Side-chain recognition between a minibinder and a Fido domain protein

The target is a Fido domain-containing protein from the FCB group of bacteria. Its binding site is mostly helical, with aliphatic and aromatic side chains accompanied by charges of both signs.

Target sequence: MKNEIQYISFDEVLIVYQKTIEKSGGGFSGIRDKGGIESALNFIQNDLYYPDFIAKLSYLVFRFCSGHFFNDGNKRIALTLGVYFLHKNGHYWASVQFMQRMEAIVYHIAASHIGNDLLHRIIHCIVDCQDFEESLQIKIAHAMAKGELYDETE

Starting minibinder, 94 residues: SLFEENREKVLTEEGREEFIADFRQDAREFVDDIAADPDEGPWEGPDVEARKQFLVDFFAHPFEEVMRALPTGDDGSEKTEAEIREAYDEFFGN

Predicted starting complex, target first:
């Protein structure tokens, strides 16, 4: 029996926007790129590029952090949608790990310190409910300390 | 690990409610951090607590439903400890 991934709809993104970002009492004036949002929500479903839940969650978080879909609140909505995607798909324990671990990570995704490959490794650990291995912790620390590491090694 | 550490806790009503309370606290801390984000600006105005409460409930409600349903079978009968462990493993196992 195949477990079918439950995807986030555009309407659900609008609900989250309205409750977490929108400040003026309705409307969509804070949405910069509606087409980008719709495209991301559709492309995430492509199993050729995103073959499993981990890849899809990683893509979701990265695109909403970095895609500039909203005037403000991109990190907030990426975090909220990440938790929601986990809950829709029954990953309740992983959502606890996500809530505890991802706030600092999304900041560094938005700042371009953490890229797609490192994010995928982080999400893998979260979904599998595993502690970050020492090698992964070191890579995260290096990404977050970008610039300072170069000065120390030079 | 954390999965195994909480496995025995879910066998009792007290343990399940403690787990729910811990989850709601994690959700509240997360929501408070989201609302206070200095980079994107803090939430302000009379609606702030309602927004926070919506998100806490949005995150916590599905977890609470799963936890409170663990001891009860589909027909409303009480599960054995073995059945509760099986349900826990199904919802939280890999």
């Amino acid at each position: 029996m195949k477990n079918e991934i439950q995807y986030i709809s555009f309407d659900e993104v609008l609900i989250v926007y309205q409750k977490t970002i929108e400040k003026s009492g309705g409307g969509f004036s804070g949405i910069r790129d509606k087409g980008g949002i719709e495209s991301a929500l559709n492309f995430i479903q492509n199993d050729l590029y995103y073959p499993d839940f981990i890849a899809k969650l990683s893509y979701l978080v990265f695109r909403f952090c970095s895609g500039h879909f909203f005037n403000d609140g991109n990190k907030r909505i990426a975090l909220t949608l990440g938790v929601y995607f986990l809950h829709k798909n029954g990953h309740y324990w992983a959502s606890v790990q996500f809530m505890q671990r991802m706030e600092a990570i999304v900041y560094h995704i938005a700042a371009s310190h953490i890229g797609n490959d490192l994010l995928h490794r982080i999400i893998h650990c979260i979904v599998d409910c595993q502690d970050f291995e020492e090698s992964l912790q070191i890579k995260i620390a290096h990404a977050m300390a970008k610039g300072e590491l170069y000065d120390e090694t030079e | 690990s954390l999965f195994e550490e909480n496995r025995e806790k879910v066998l009792t009503e007290e343990g399940r409610e403690e787990f729910i309370a811990d989850f709601r606290q994690d959700a509240r801390e997360f929501v408070d951090d989201i609302a206070a984000d200095p980079d994107e600006g803090p939430w302000e105005g009379p609606d702030v607590e309602a927004r926070k409460q919506f998100l806490v409930d949005f995150f916590a409600h599905p977890f609470e439903e799963v936890m409170r349903a663990l001891p009860t079978g589909d027909d409303g009968s009480e599960k054995t400890e073995a059945e509760i462990r099986e349900a826990y493993d199904e919802f939280f196992g890999n």

The binder meets this site with four helices and the loop between helices 2 and 3. All structures and outcomes here are computed predictions, plausible but untested by experiment. Each round mutates the best binder so far, the incumbent, and is judged against it.

Round 1. Asp37 to Glu lengthens a loop residue that only grazes the target's Lys75 and Arg76. Following this mutation, the binder is predicted to bind about as tightly as the incumbent, which stays. Glu37 lies near the like charge of target Glu103, while packing gained and lost elsewhere may roughly cancel.

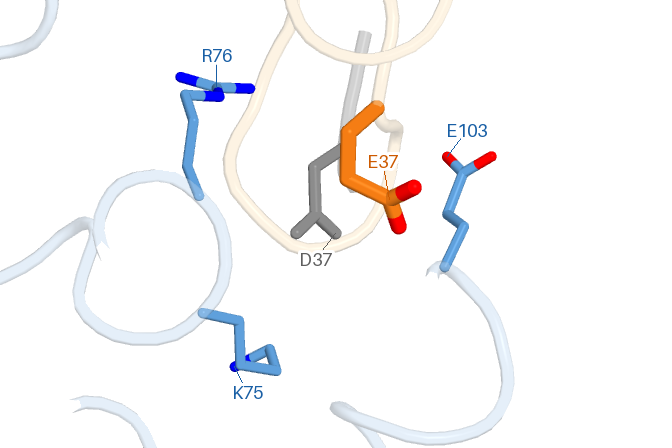
Asp37 to Glu with target Lys75, Arg76 and Glu103, the old side chain in gray, the new in orange and the target's residues in blue. Throughout, dashed lines are the polar contacts of just the one model drawn; only those that persist from model to model count as bonds in the text.

Round 2. Asn6 to Phe changes a helix 1 residue resting on target Trp93, and Arg51 to Asp a helix 3 residue skimming the target from Lys19 to Lys23. The pair leaves predicted binding essentially unmoved and is not kept. Asp51 forms a salt bridge with Lys19, but Phe6 hardly reaches Trp93, so one effect may offset the other.

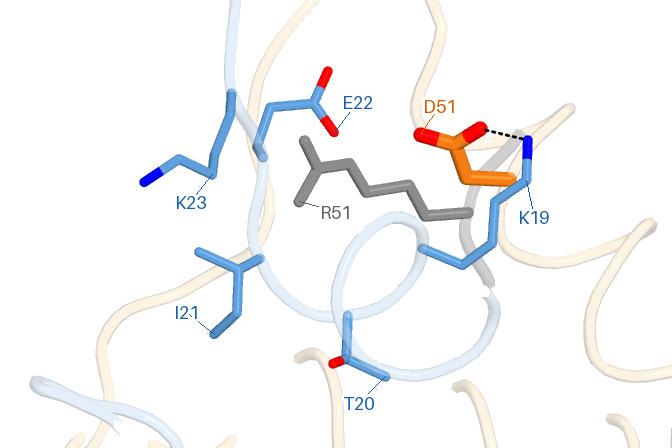
Arg51 to Asp, with target residues Lys19 through Lys23.

Round 3. Phe19 to His puts a more polar ring where helix 2 meets target Trp93. Modelling suggests that the binder retains its affinity, and the incumbent stands. Histidine lies against Trp93 as phenylalanine does, apparently an adequate substitute, although binder Leu2 loses its contact there.

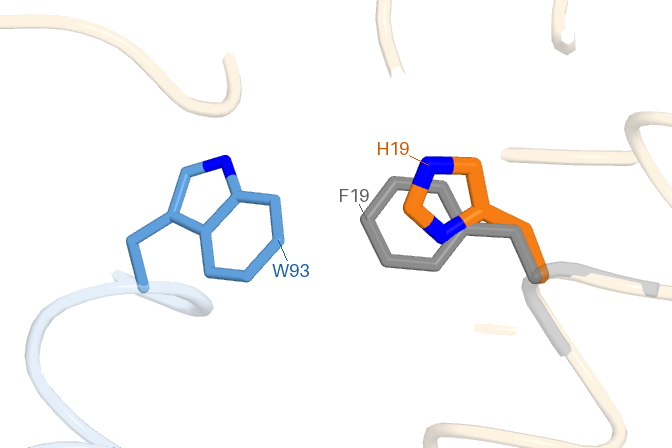
Phe19 to His beside target Trp93, with the old binder laid onto the new pose.

Round 4. Phe54 to Asp replaces a helix 3 ring that leans on target Lys19. With this mutation, the binder is expected to bind far more tightly, and it becomes the incumbent. Asp54 makes a salt bridge with Lys19, whose positive charge probably suits a carboxylate better than a phenyl ring. Binder Asp37 and Glu40 also gain backbone hydrogen bonds to target Arg76, which may contribute.

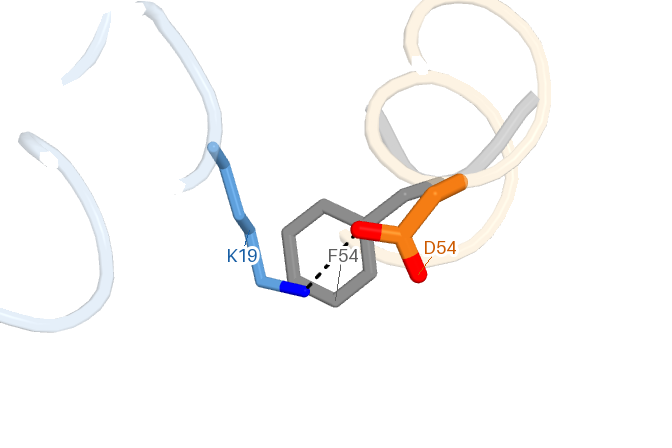
Phe54 to Asp, with target Lys19.

Round 5. Phe3 to Lys removes a ring from target Trp93, and Glu44 to Ser shortens a loop residue whose backbone hydrogen-bonds to target Glu22. Together they push predicted binding downward and are dropped. Lys3 only brushes target Asp128 and Cys129, and Ser44 lacks the hydrogen bond. Either loss could be responsible.

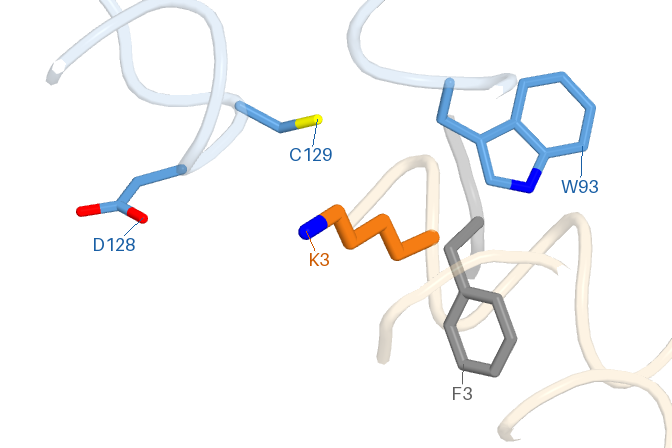
Phe3 to Lys, with target Trp93, Asp128 and Cys129.

Round 6. Ala27 to Ile enlarges a helix 2 residue that scarcely reaches target Met99. The model indicates a gain in affinity, and the mutation is carried forward. Ile27 settles against Met99, probably filling hydrophobic space that a methyl group leaves open. Elsewhere, binder Phe30 and Phe58 gain contacts, while Phe3 and Phe19 leave target Trp93.

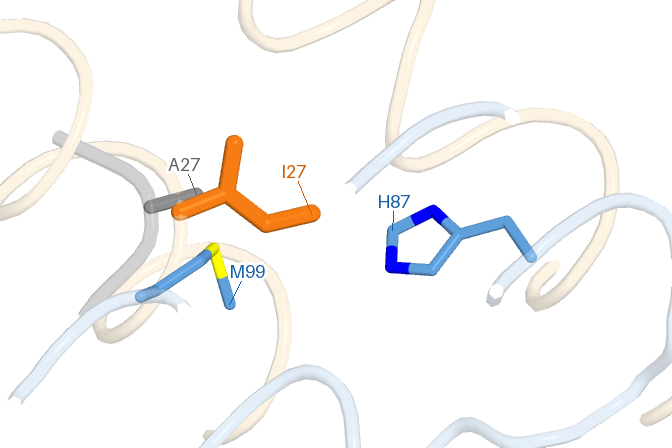
Ala27 to Ile, with target His87 and Met99.

Round 7. Pro62 to Asp alters a helix 3 residue in marginal contact with target Tyr92. After this change, the binder is predicted to hold the target about as tightly as the incumbent, which remains. Asp62 is equally marginal, so its charge seems to find no partner.

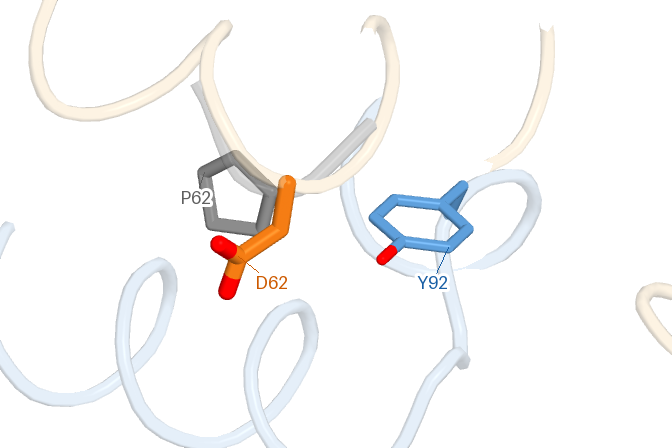
Pro62 to Asp, with target Tyr92.

Round 8. Asp26 to Arg and Ala35 to Arg both fall in helix 2, where Asp26 rests on target Val96 and Ala35 grazes target Arg76. They drive predicted binding sharply downward and are discarded. The binder shifts, neither arginine makes firm contact, and binder Glu40 no longer packs against Arg76. Added bulk or positive charge may unsettle the fit, but neither mutation is tested alone.

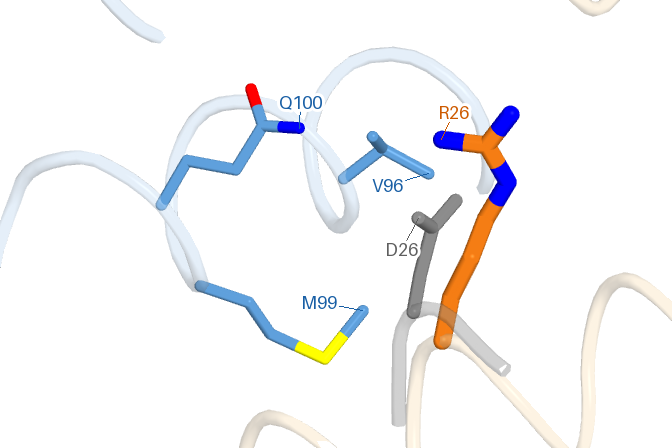
Asp26 to Arg, with target Val96, Met99 and Gln100.

Round 9. Glu40 to Thr and Gly41 to Asp change neighbouring loop residues. Glu40 hydrogen-bonds to the target backbone at Asn74, Lys75 and Arg76 and pairs with the charge of Lys75, while the backbone of Gly41 bonds to Arg76. Modelling suggests that the binder loses affinity, so the incumbent holds. Thr40 merely rests on Arg76, and Asp41 on target Lys23. The vanished polar network is the likely cause, as threonine has neither the reach nor the charge of glutamate, though replacing the flexible glycine may also matter.

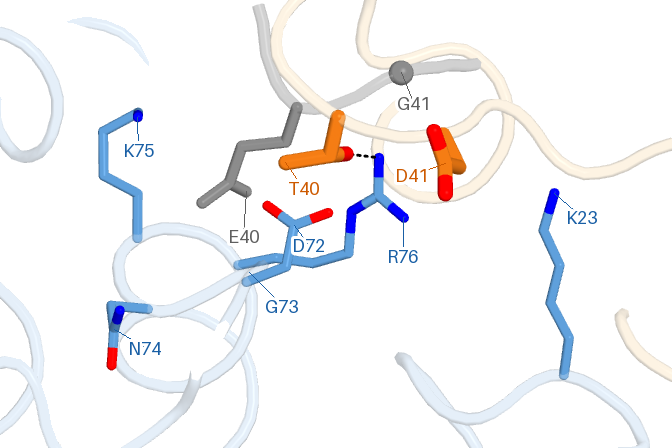
Glu40 to Thr and Gly41 to Asp, with target Lys23 and Asp72 through Arg76.

Round 10. Asp39 to Ile replaces a loop residue that forms a salt bridge with target Lys75 and touches target Tyr107. Following this mutation, the binder is expected to bind less tightly, and Asp39 stays. Isoleucine keeps the Tyr107 contact but cannot pair with lysine, and binder Glu40 loses its hydrogen bond to target Asn74. Charge appears more useful here than hydrophobic surface.

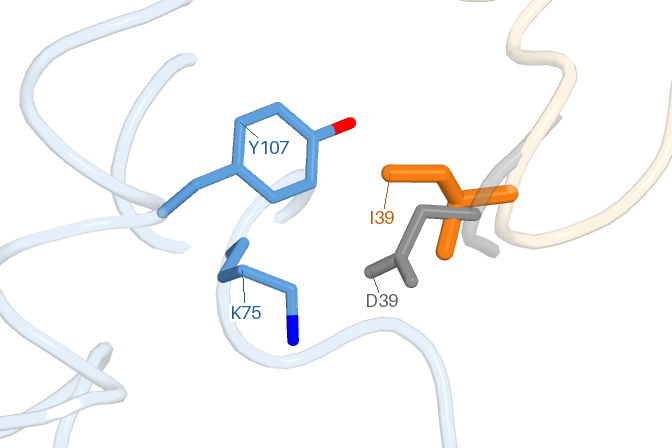
Asp39 to Ile, with target Lys75 and Tyr107.

Round 11. Phe23 to Leu trims a helix 2 residue lying against target His87, Tyr92 and Val96, while Glu40 to Arg reverses the charge facing target Lys75 and Arg76. Predicted binding falls steeply, and the incumbent is unchanged. Leu23 finds no lasting partner, Arg40 turns to target Ile21 and Asp72, and binder Ile34 and Gly41 lose their backbone bonds to Arg76. Charge repulsion and lost aromatic packing are both plausible causes.

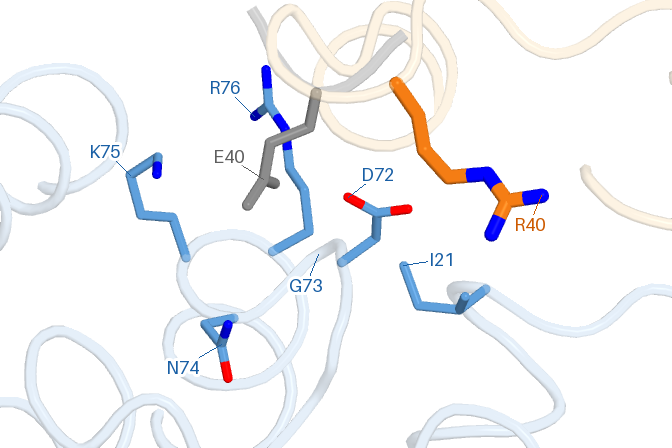
Glu40 to Arg, with target Ile21 and Asp72 through Arg76.

Round 12. Asp33 to Pro removes a helix 2 acid near target Glu103, and Phe58 to Asn removes a helix 3 ring set among target Ile15, Val16, Lys19 and Tyr84. The model points to a large loss of affinity, and the pair is rejected. The binder cannot be placed reliably, so no new contacts can be described. Proline may disrupt the helix, and asparagine may be too small and polar to replace the ring.

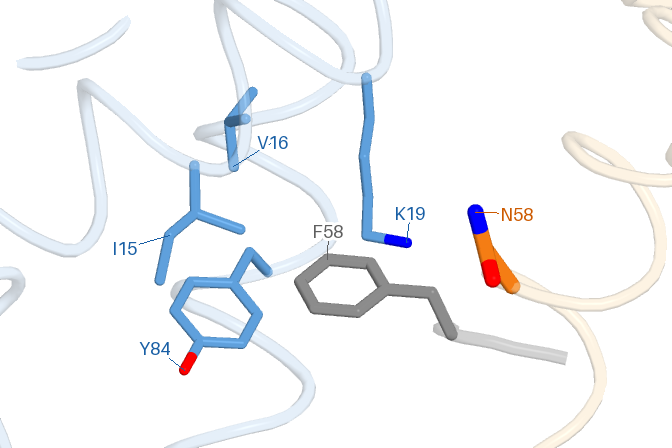
Phe58 to Asn, with target Ile15, Val16, Lys19 and Tyr84.

Round 13. Asp33 to Arg reverses the charge near target Glu103, and Phe59 to Leu shrinks a helix 3 residue touching target Thr80, Val83, Tyr84 and His87. With both, the binder is predicted to bind more tightly, and it becomes the incumbent. Arg33 forms a salt bridge with Glu103 and a hydrogen bond to the backbone of target Met99. Leu59 keeps the old contacts except packing against His87. Turning repulsion into attraction is a likely explanation, although the two contributions cannot be separated.

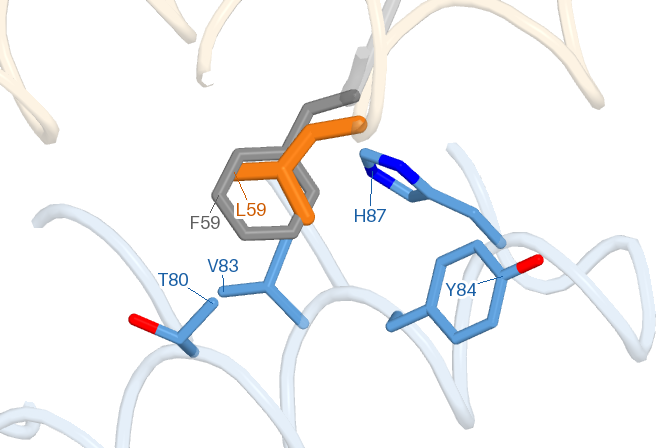
Phe59 to Leu, with target Thr80, Val83, Tyr84 and His87.

Round 14. Leu59 to Arg changes the residue facing target Thr80, Val83 and Tyr84, and Pro62 to Leu one that now rests on target Tyr84 and His87. They push computed binding far downward, and neither is kept. The binder docks differently, with Arg59 paired to target Glu103 and Leu62 against target Met99. The largely nonpolar patch may not accept a buried charge, though Leu62 could share the blame.

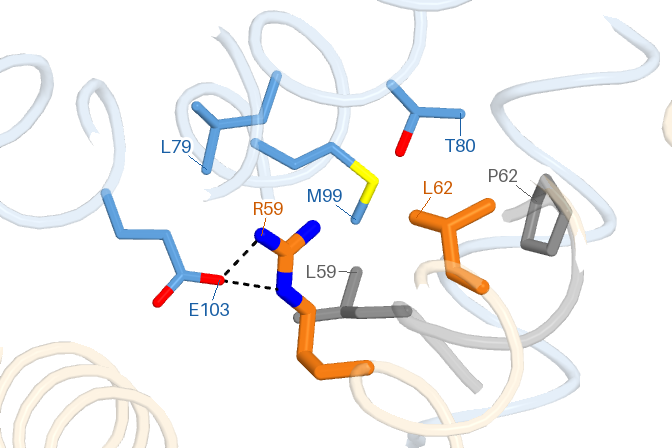
Leu59 to Arg and Pro62 to Leu near target Leu79, Thr80, Met99 and Glu103, with the old binder laid onto the new pose.

Round 15. Phe19 to Met and Phe92 to Tyr alter two rings now touching target Trp93. Phe92, in helix 4, also bonds to it through the backbone and contacts target Tyr92. Modelling suggests that affinity is about unchanged, and the incumbent stays. Met19 makes no persistent contact, and the binder's new tyrosine keeps only the packing against Trp93. The lost contacts seem to count for little.

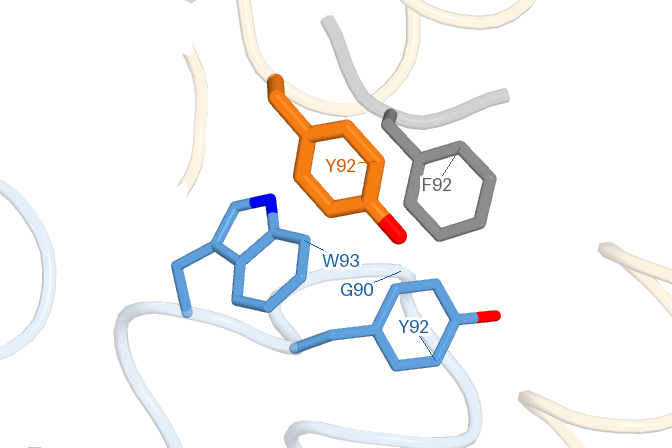
Phe92 to Tyr, with target Gly90, Tyr92 and Trp93.

Round 16. Phe19 to Val shortens a side chain on target Trp93, and Phe91 to Glu replaces a helix 4 ring that just brushes target Tyr92. Following these mutations, the binder is expected to bind more tightly, and both are kept. Val19 hardly reaches Trp93, and Glu91 lies against target Met1. These contacts do not readily explain the gain, but new packing of binder Leu2 on target Val96, and of binder Phe63 on Trp93, may help.

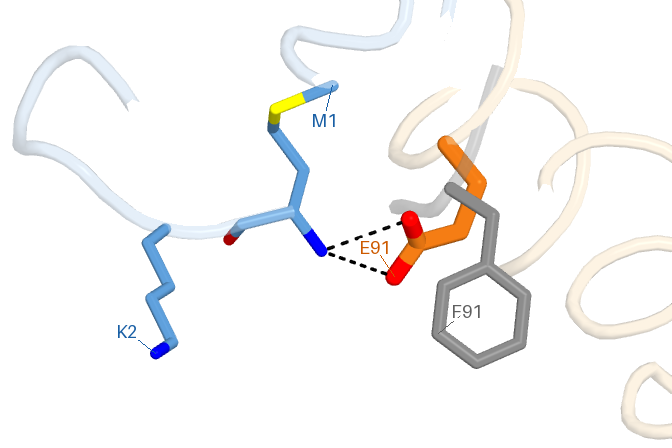
Phe91 to Glu, with target Met1 and Lys2.

The best design overall is that of round 16, predicted to bind far better than the start. It carries Phe19 to Val, Ala27 to Ile, Asp33 to Arg, Phe54 to Asp, Phe59 to Leu and Phe91 to Glu.

Final sequence: SLFEENREKVLTEEGREEVIADFRQDIREFVDRIAADPDEGPWEGPDVEARKQDLVDFLAHPFEEVMRALPTGDDGSEKTEAEIREAYDEEFGN

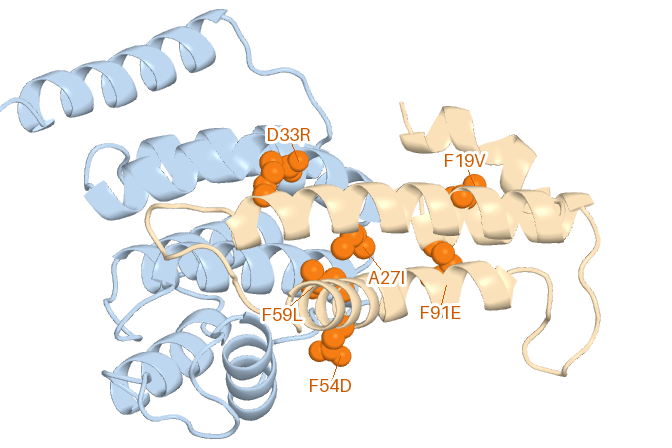
The final complex, with the target pale blue, the binder pale orange and the side chains that differ from the start as orange spheres.

Against this target, the predictions favor complementary charges: Asp54 facing target Lys19, an acidic loop with Asp39 and Glu40 near target Lys75 and Arg76, and probably Arg33 facing target Glu103. They also favor a hydrophobic face, with binder Ile27 and Phe30 on target Met99, Leu59 on target Val83 and Tyr84, and the rings of Phe23 and Phe58 on target His87 and Tyr84 respectively. Binder Phe3, Phe63 and Phe92 gather around target Trp93, where position 19 needs no ring.

The evidence is cleanest for Asp54, Ile27 and Asp39, each tested alone. The other preferences rest on paired mutations or modelled contacts. With that caution, the predictions favor designs that avoid neutralizing or reversing the acids at 39 and 40, removing the rings at 3, 23 and 58, placing proline at 33, or introducing arginine at 26, 35 or 59.